# Antibody Fv mutants against a DUF2799 domain-containing protein

The target is a DUF2799 domain-containing protein from Vibrionales.

Target sequence: MRKTIVVGLLIGLAGCAASTQQLAEDGDWSEIGYRDGLRGQTQRSYSALNKFGQANQADYDQGYLKGVAEYCNPDHAYQIGLSGFNYEGVCEGTEEAQRFRMEWQRGWADSNN

Starting Fv, numbered sequentially along each chain: VH: QVQLVQSGAEVKKPGSSVKVSCKASGGTISSHFISWVRQAPGQGLEWMGWILPKIGRENYAQKFQGRVIITADESSNTAYMELNSLKSEDTAVYYCAKIGTGSSNTRNSGIPLALDIWGQGTMVTVSS VL: DIVLTQTPLSLPVSLGDQASISCRSSQSLLNIRGNNRLHWYLQKPGQSPKLLIYKASNRFSGVPDRFSGSGSGTDFTLKISRVEAEDLGVYFCSQESFAPRVTFGAGTKLELK

Structure prediction before any mutation:
Amino acid sequence: MRKTIVVGLLIGLAGCAASTQQLAEDGDWSEIGYRDGLRGQTQRSYSALNKFGQANQADYDQGYLKGVAEYCNPDHAYQIGLSGFNYEGVCEGTEEAQRFRMEWQRGWADSNN
Amino acid sequence: QVQLVQSGAEVKKPGSSVKVSCKASGGTISSHFISWVRQAPGQGLEWMGWILPKIGRENYAQKFQGRVIITADESSNTAYMELNSLKSEDTAVYYCAKIGTGSSNTRNSGIPLALDIWGQGTMVTVSS
Amino acid sequence: DIVLTQTPLSLPVSLGDQASISCRSSQSLLNIRGNNRLHWYLQKPGQSPKLLIYKASNRFSGVPDRFSGSGSGTDFTLKISRVEAEDLGVYFCSQESFAPRVTFGAGTKLELK
């Protein structure tokens, strides 16, 4: 594949987010997991992760749990609902799940008709 | 009250990139949508996209999809807009603005879903 | 995308006149809570836009009561009961609904005859 794509991601350090492919090449599977969890996305399968390189599932899972814990903050759930992104249920089973769901639903209702 | 202060004016050549910063003071950006809006000289307002910094999720206007990257850094309380492959048509004032929220504990949403606080604008001139 | 059509595009006035500006939406802006997600901004010469009216009819903090907003669904109106010199500038309507995408009307320039 073209090396210039990877080099093109080096144009800025402050505020520049590395791609999933770049993180996988750097071996930073915990950061991939953290971003997935923080975005409220469901956990990726091992096979999906391996499309980016030799996956470290343990590091991914650890990062993912950290990201989910931050996503599931009910104080921000209203704004997440306003964003129009679906709630994938990743907060279910946490002690904040009910408050998160209620606040998310209110934000969703205010965003859509 | 939150204030948004943007980086200074820039002069760029066609084909290059620009990255404009938007630093918040008097509050945190992490619980707010930060929108980017531009205005070419003598023209109206054109929405470019937004980010919700707390969860690192963004949405872009279709016109800018593939050319714009909006990011945020919670530790510096700053949002960024990067526009790539600049053309002369990209000459404009670029604004960041915050969407008002109901993140307070009140259930009475008198809170507008509107751009309630605007940065001062950053002039970007693209010329050869 | 939702299209907002403002009329007129230019509105020459004398000080003390009543002014009326229309904004028509290609889709209803009512959400399921009964709020119209339409807002009005004023951009004075050389300044950033400032929020004037939110949710069709609510004056933002510090906005004089000579400004009023009305309408519902697809048809909205901004009125100025007695135009003052500080009211001159460009008025924009906007919507921030449907997965919080923002669109603007083309603007109405309020200017002296």

None of these antibodies has been made or assayed; all structures and binding effects are predictions.

## 1. VH H32Q with VL L30T and R37H

VL R37 packs against target D110 and S111 and hydrogen-bonds to their backbone, while VH H32 and VL L30 only graze target Q79 and N113, respectively. Replacing all three tends to worsen predicted binding. The mutant cannot be placed reliably on the target. Histidine may be too short to keep the arginine's bonds, although that replacement is not isolated.

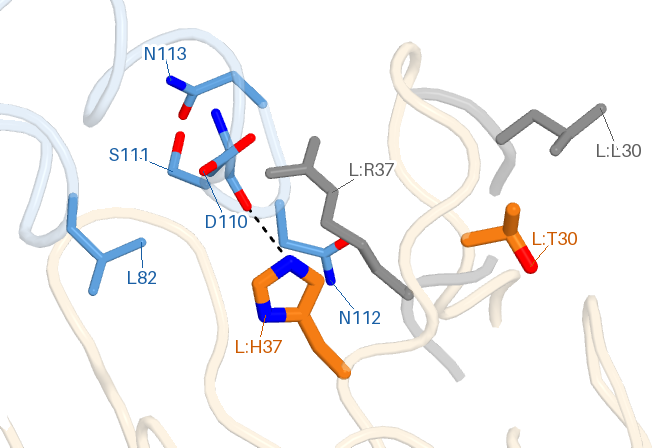
VL R37H and L30T, with old side chains in gray, new ones in orange, and target L82 and D110 to N113 in blue. Here and below, any dashes link polar atoms that lie close in one sampled model; the text counts only contacts that most of the models share.

## 2. VH G102A

VH G102, in CDR-H3, makes no persistent target contact. Relative to the parent sequence, G102A weakens the predicted association. No dependable pose emerges, and contacts do not explain the loss; the loop may need glycine's flexibility or small size.

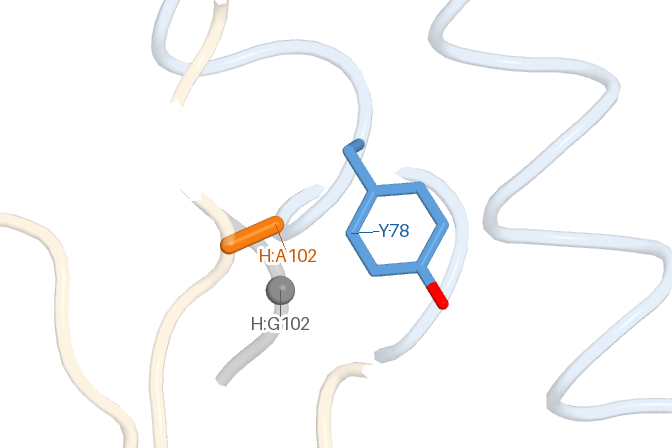
VH G102A with target Y78.

## 3. VH E58L

VH E58, in CDR-H2, lightly brushes target R39 and F85. When E58L is applied, binding is expected to weaken. The mutant's placement is uncertain, but losing a negative charge near target R39 is a plausible cause.

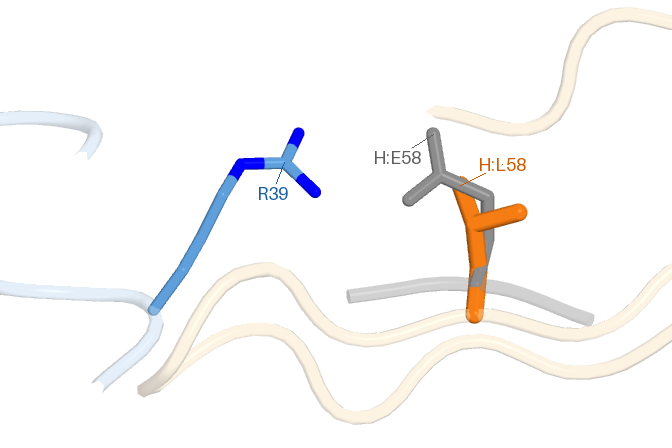
VH E58L laid onto the parent's pose, with target R39.

## 4. VH F33G and E58D

VH F33, in CDR-H1, rests against target Q79, L82 and S83, while VH E58 skims target R39 and F85. The paired replacements tend to worsen computed binding. No well-defined complex results. Glycine removes a packing side chain, a likely cost, though the shorter acid may also contribute.

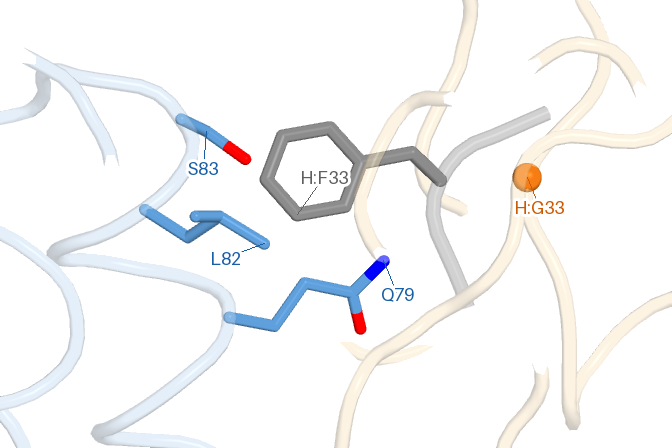
VH F33G with target Q79, L82 and S83.

## 5. VH H32L and G56D

VH H32 grazes target Q79, and the backbone of VH G56 hydrogen-bonds to target R39. Relative to the parent sequence, these replacements strengthen the predicted association, and both are carried forward.

VH D56 keeps the backbone bond and adds a salt bridge to target R39. VH L32 has no lasting contact, and VH T101 loses its hydrogen bond to target Q79. Pairing a carboxylate with the arginine is an attractive explanation, but neither replacement is examined alone.

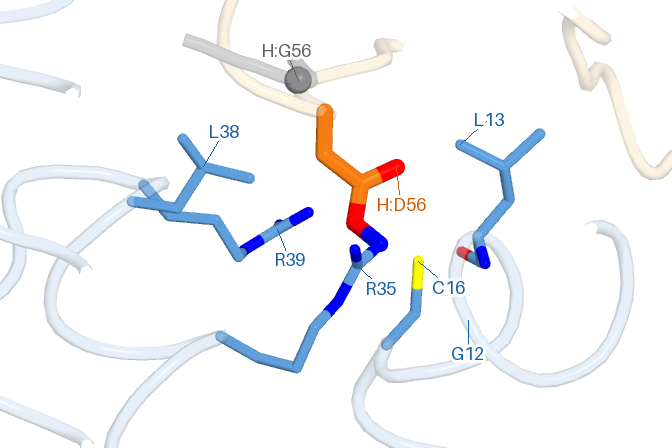
VH G56D with target R35, L38 and R39.

## 6. VH L52Q and N59G

In CDR-H2, VH L52 lies against target Q79 and I80, and VH N59 against target F85. When both replacements are applied, binding is expected to weaken greatly. The mutant has no reliable pose. A polar amide beside target I80 and a missing side chain beside target F85 could each disrupt packing on this hydrophobic patch.

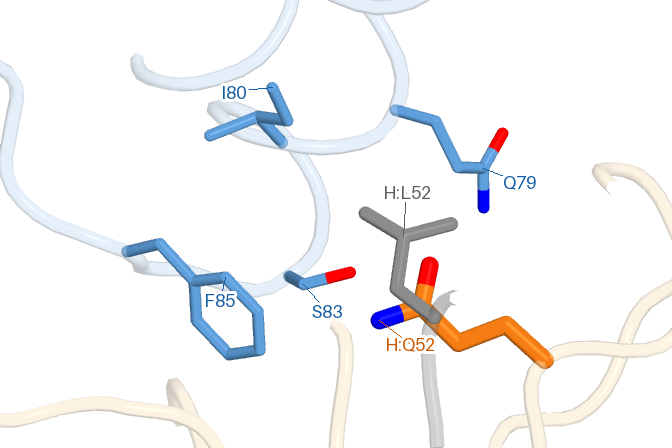
VH L52Q with target Q79, I80, S83 and F85.

## 7. VH F33I

In the current parent sequence, VH F33 packs against target S83. The replacement F33I tends to improve predicted binding and is retained. VH I33 meets target Q79 instead, and VH N59 gains a hydrogen bond to the backbone of target S83. VL R33 loses its packing against target A109 and approaches the like-charged target R106. The compact, β-branched isoleucine may fit this helical surface better than a ring does.

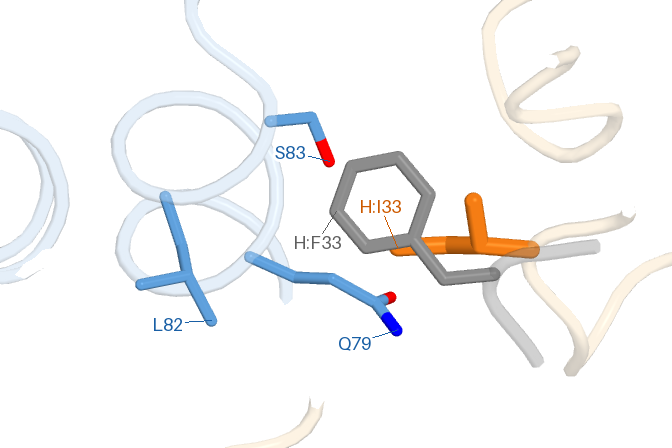
VH F33I with target Q79, L82 and S83.

## 8. VH N59S with VL S97D

VH N59 hydrogen-bonds to the backbone of target S83 and leans on target F85; VL S97, in CDR-L3, just reaches target S111 and N112. Relative to the parent sequence, the mutant associates more weakly in the prediction. VH S59 loses steady contact, while VL D97 only brushes target S111 to N113. Serine is probably too short to substitute for asparagine, although the added charge could carry its own cost.

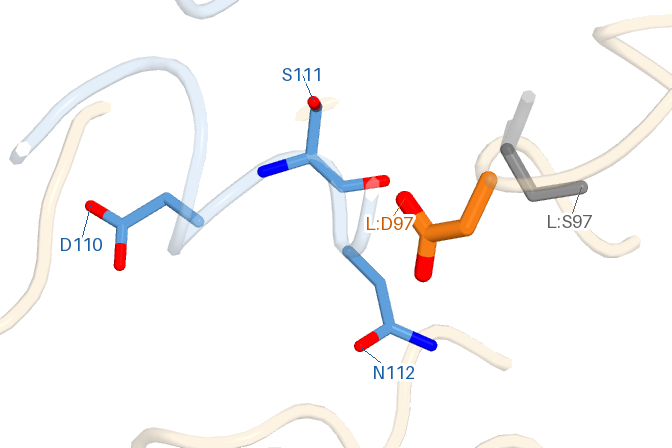
VL S97D with target D110, S111 and N112.

## 9. VL I32R

VL I32, in CDR-L1, packs against target A109 and N113. When I32R is applied, binding is expected to stay about the same, and the parent sequence stands. VL R32 merely grazes target N112. VH N59 loses its bond to target S83, while VL R33 no longer sits close to target R106, so lost contacts and reduced repulsion may roughly cancel.

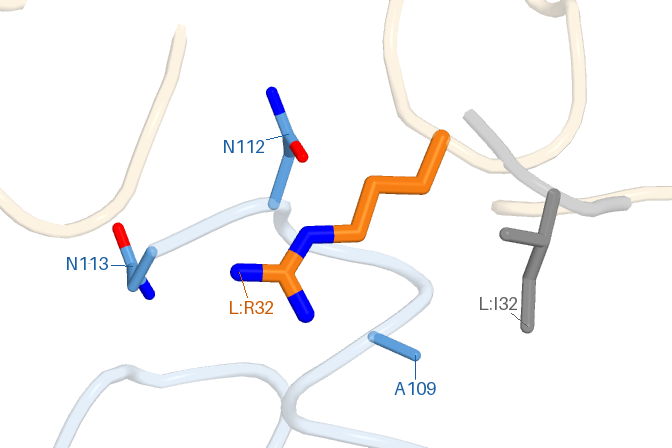
VL I32R with target A109, N112 and N113.

## 10. VH K54F

VH K54, in CDR-H2, lies against target H76. Phenylalanine here tends to improve computed binding and joins the parent sequence. The pose shifts, with VH F54 covering target H76, Q79 and I80. VH L52 gives up its packing against the latter two, and VH N59 its bond to target S83. A broad, uncharged ring probably suits this helix face better than a flexible lysine.

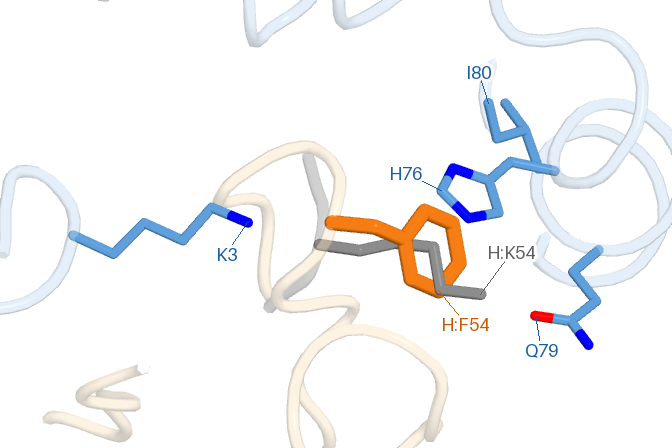
VH K54F with target H76, Q79 and I80.

## 11. VH I55G and L113Q

VH I55 sits against target Y71 and I80, and VH L113, in CDR-H3, against target L82. Relative to the parent sequence, these replacements sharply weaken the predicted association. No trustworthy pose is obtained. Deleting one hydrophobic side chain and making another polar probably undermines nonpolar packing, though their shares cannot be separated.

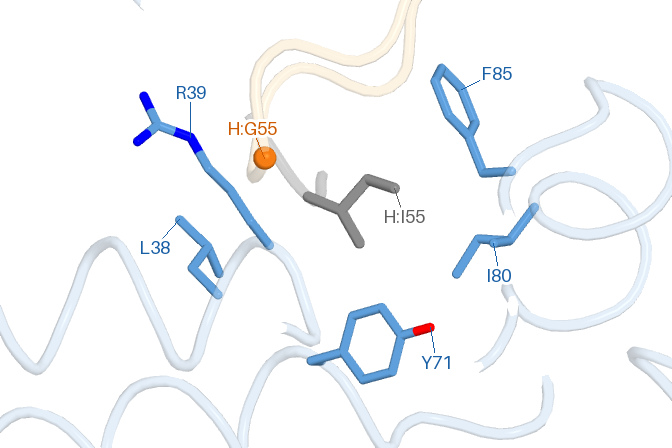
VH I55G with target Y71, I80 and F85.

## 12. VL I32R in the VH F54 background

In this parent sequence, VL I32 packs against target A109. When I32R is applied, predicted binding remains essentially unchanged, and the replacement is not kept. VL R32 hydrogen-bonds to the backbone of target N113, VH L52 regains target I80, and the backbone of VH R107 bonds to target R106. The contacts do not explain why these additions bring no net gain.

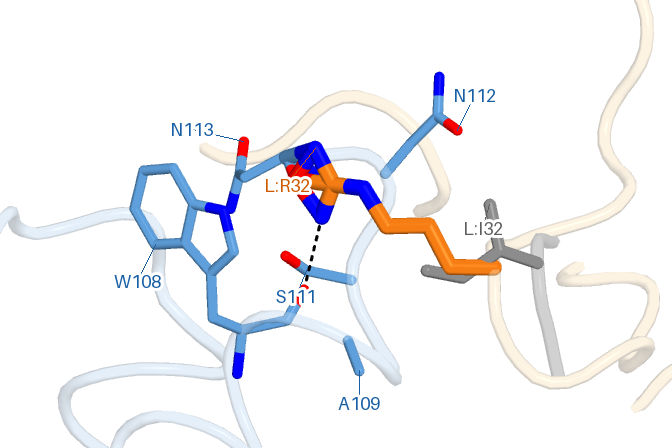
VL I32R with target A109, N112 and N113.

## 13. VH I33L

VH I33 packs against target Q79. Its isomer leucine tends to worsen modelled binding. In a shifted pose, VH L33 contacts target S83, and VH L52 returns to target Q79 and I80. Since isoleucine also outperforms phenylalanine, shape appears to matter here beyond hydrophobicity, perhaps through branching close to the backbone.

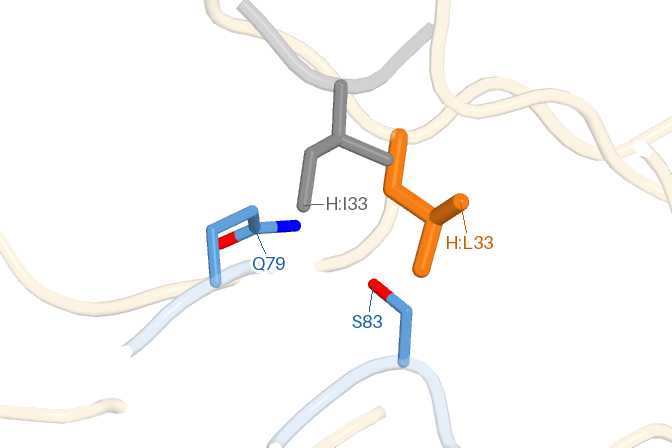
VH I33L with target Q79 and S83.

## 14. VH I55V

VH I55 contacts target Y71 and I80. Relative to the parent sequence, I55V weakens the computed association. VH V55 keeps both partners, the pose shifts, and VH P112 gains packing against target L82. The contacts alone do not account for the result, but valine, one carbon smaller, may fill the site less completely.

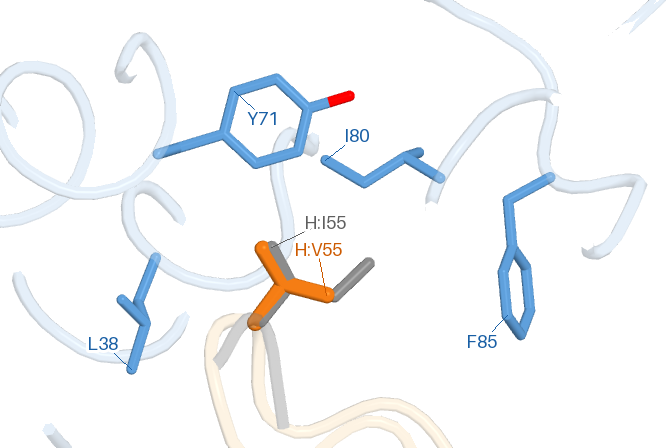
VH I55V with target L38, Y71, I80 and F85.

## 15. VH D56G, N105T and R107T

VH D56 now forms salt bridges with target R2 and R39, besides packing against the latter and bonding to it through the backbone. VH N105 has no stable contact, and VH R107 skims target R106. When all three replacements are applied, binding is expected to weaken.

The pose shifts, VH G56 retains only the backbone bond, and neither threonine steadily engages the target. New packing of VH L52 on target I80 and VH I55 on target F85 does not compensate. The result fits a useful role for the aspartate's charge, without isolating it.

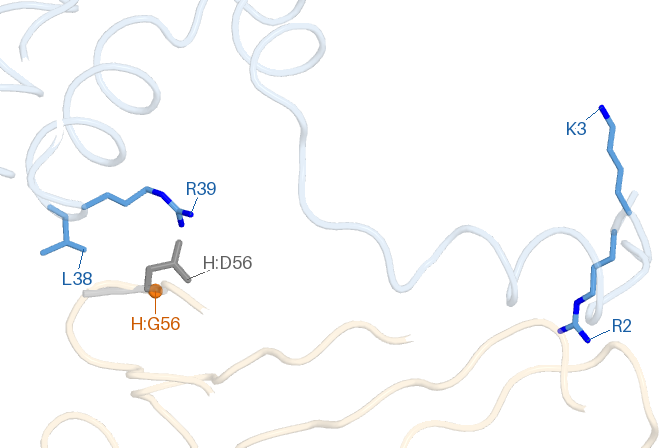
VH D56G with target R2 and R39.

## 16. VH L32H and N108G with VL I32R

VH L32 has no persistent contact, the backbone of VH N108 hydrogen-bonds to target R106, and VL I32 rests on target A109. Together, the replacements tend to improve predicted binding, and all are retained.

In a shifted pose, VL R32 hydrogen-bonds to the backbone of target W108 and S111, packs against target A109 and pairs with it backbone to backbone. VH H32 and G108 only brush target Q79 and R106, respectively. VH L52 takes over target I80 from VH F54, while VH T101 and S104 gain packing against target Q79 and D75, respectively.

Arginine suits the free carbonyls at a helix end, yet VL I32R alone is neutral in both earlier mutants. The gain may therefore come from the VH replacements, perhaps through a more flexible CDR-H3, or from the combination.

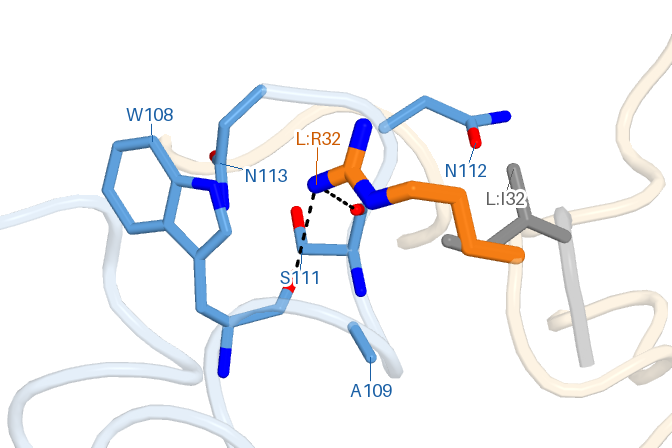
VL I32R with target W108, A109 and S111.

## Final design and target preferences

Mutant 16 is the best overall, with far better predicted binding than the starting Fv and a confidently modelled interface. It carries VH F33I, K54F, G56D and N108G and VL I32R, with VH position 32 restored to histidine.

Final sequence: VH: QVQLVQSGAEVKKPGSSVKVSCKASGGTISSHIISWVRQAPGQGLEWMGWILPFIDRENYAQKFQGRVIITADESSNTAYMELNSLKSEDTAVYYCAKIGTGSSNTRGSGIPLALDIWGQGTMVTVSS VL: DIVLTQTPLSLPVSLGDQASISCRSSQSLLNRRGNNRLHWYLQKPGQSPKLLIYKASNRFSGVPDRFSGSGSGTDFTLKISRVEAEDLGVYFCSQESFAPRVTFGAGTKLELK

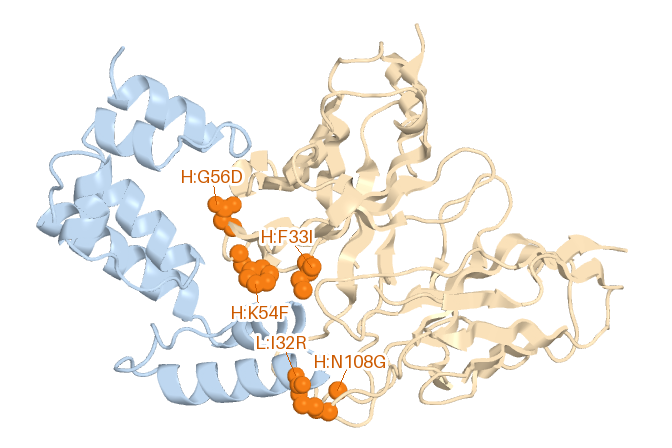
The final complex, with the target in pale blue, the Fv in pale orange and side chains that differ from the start as orange spheres.

The predictions favor well-fitted hydrophobic side chains against the target surface from Y71 to F85. Single replacements support isoleucine at VH 33 against target Q79, phenylalanine at VH 54 against target H76 and Q79, and isoleucine at VH 55 against target Y71 and I80. Combined replacements also argue for keeping VH L52, N59 and L113 on this surface.

On either side, the models favor polar partners. Near target R39, these are the acidic VH D56 and E58, with VH R57 bonding to the target backbone. Along target W108 to S111, VL N31, R32 and R37 supply hydrogen bonds to the backbone, and VL R33 forms a salt bridge with target D110. VL R32 and VH G108 are favored only as part of a combination.

The predictions disfavor leucine or phenylalanine at VH 33, a smaller side chain at VH 55, leucine at VH 58 and alanine at VH 102. Mutants that put glycine or glutamine at the hydrophobic packing positions all lose predicted binding, and they include the largest losses.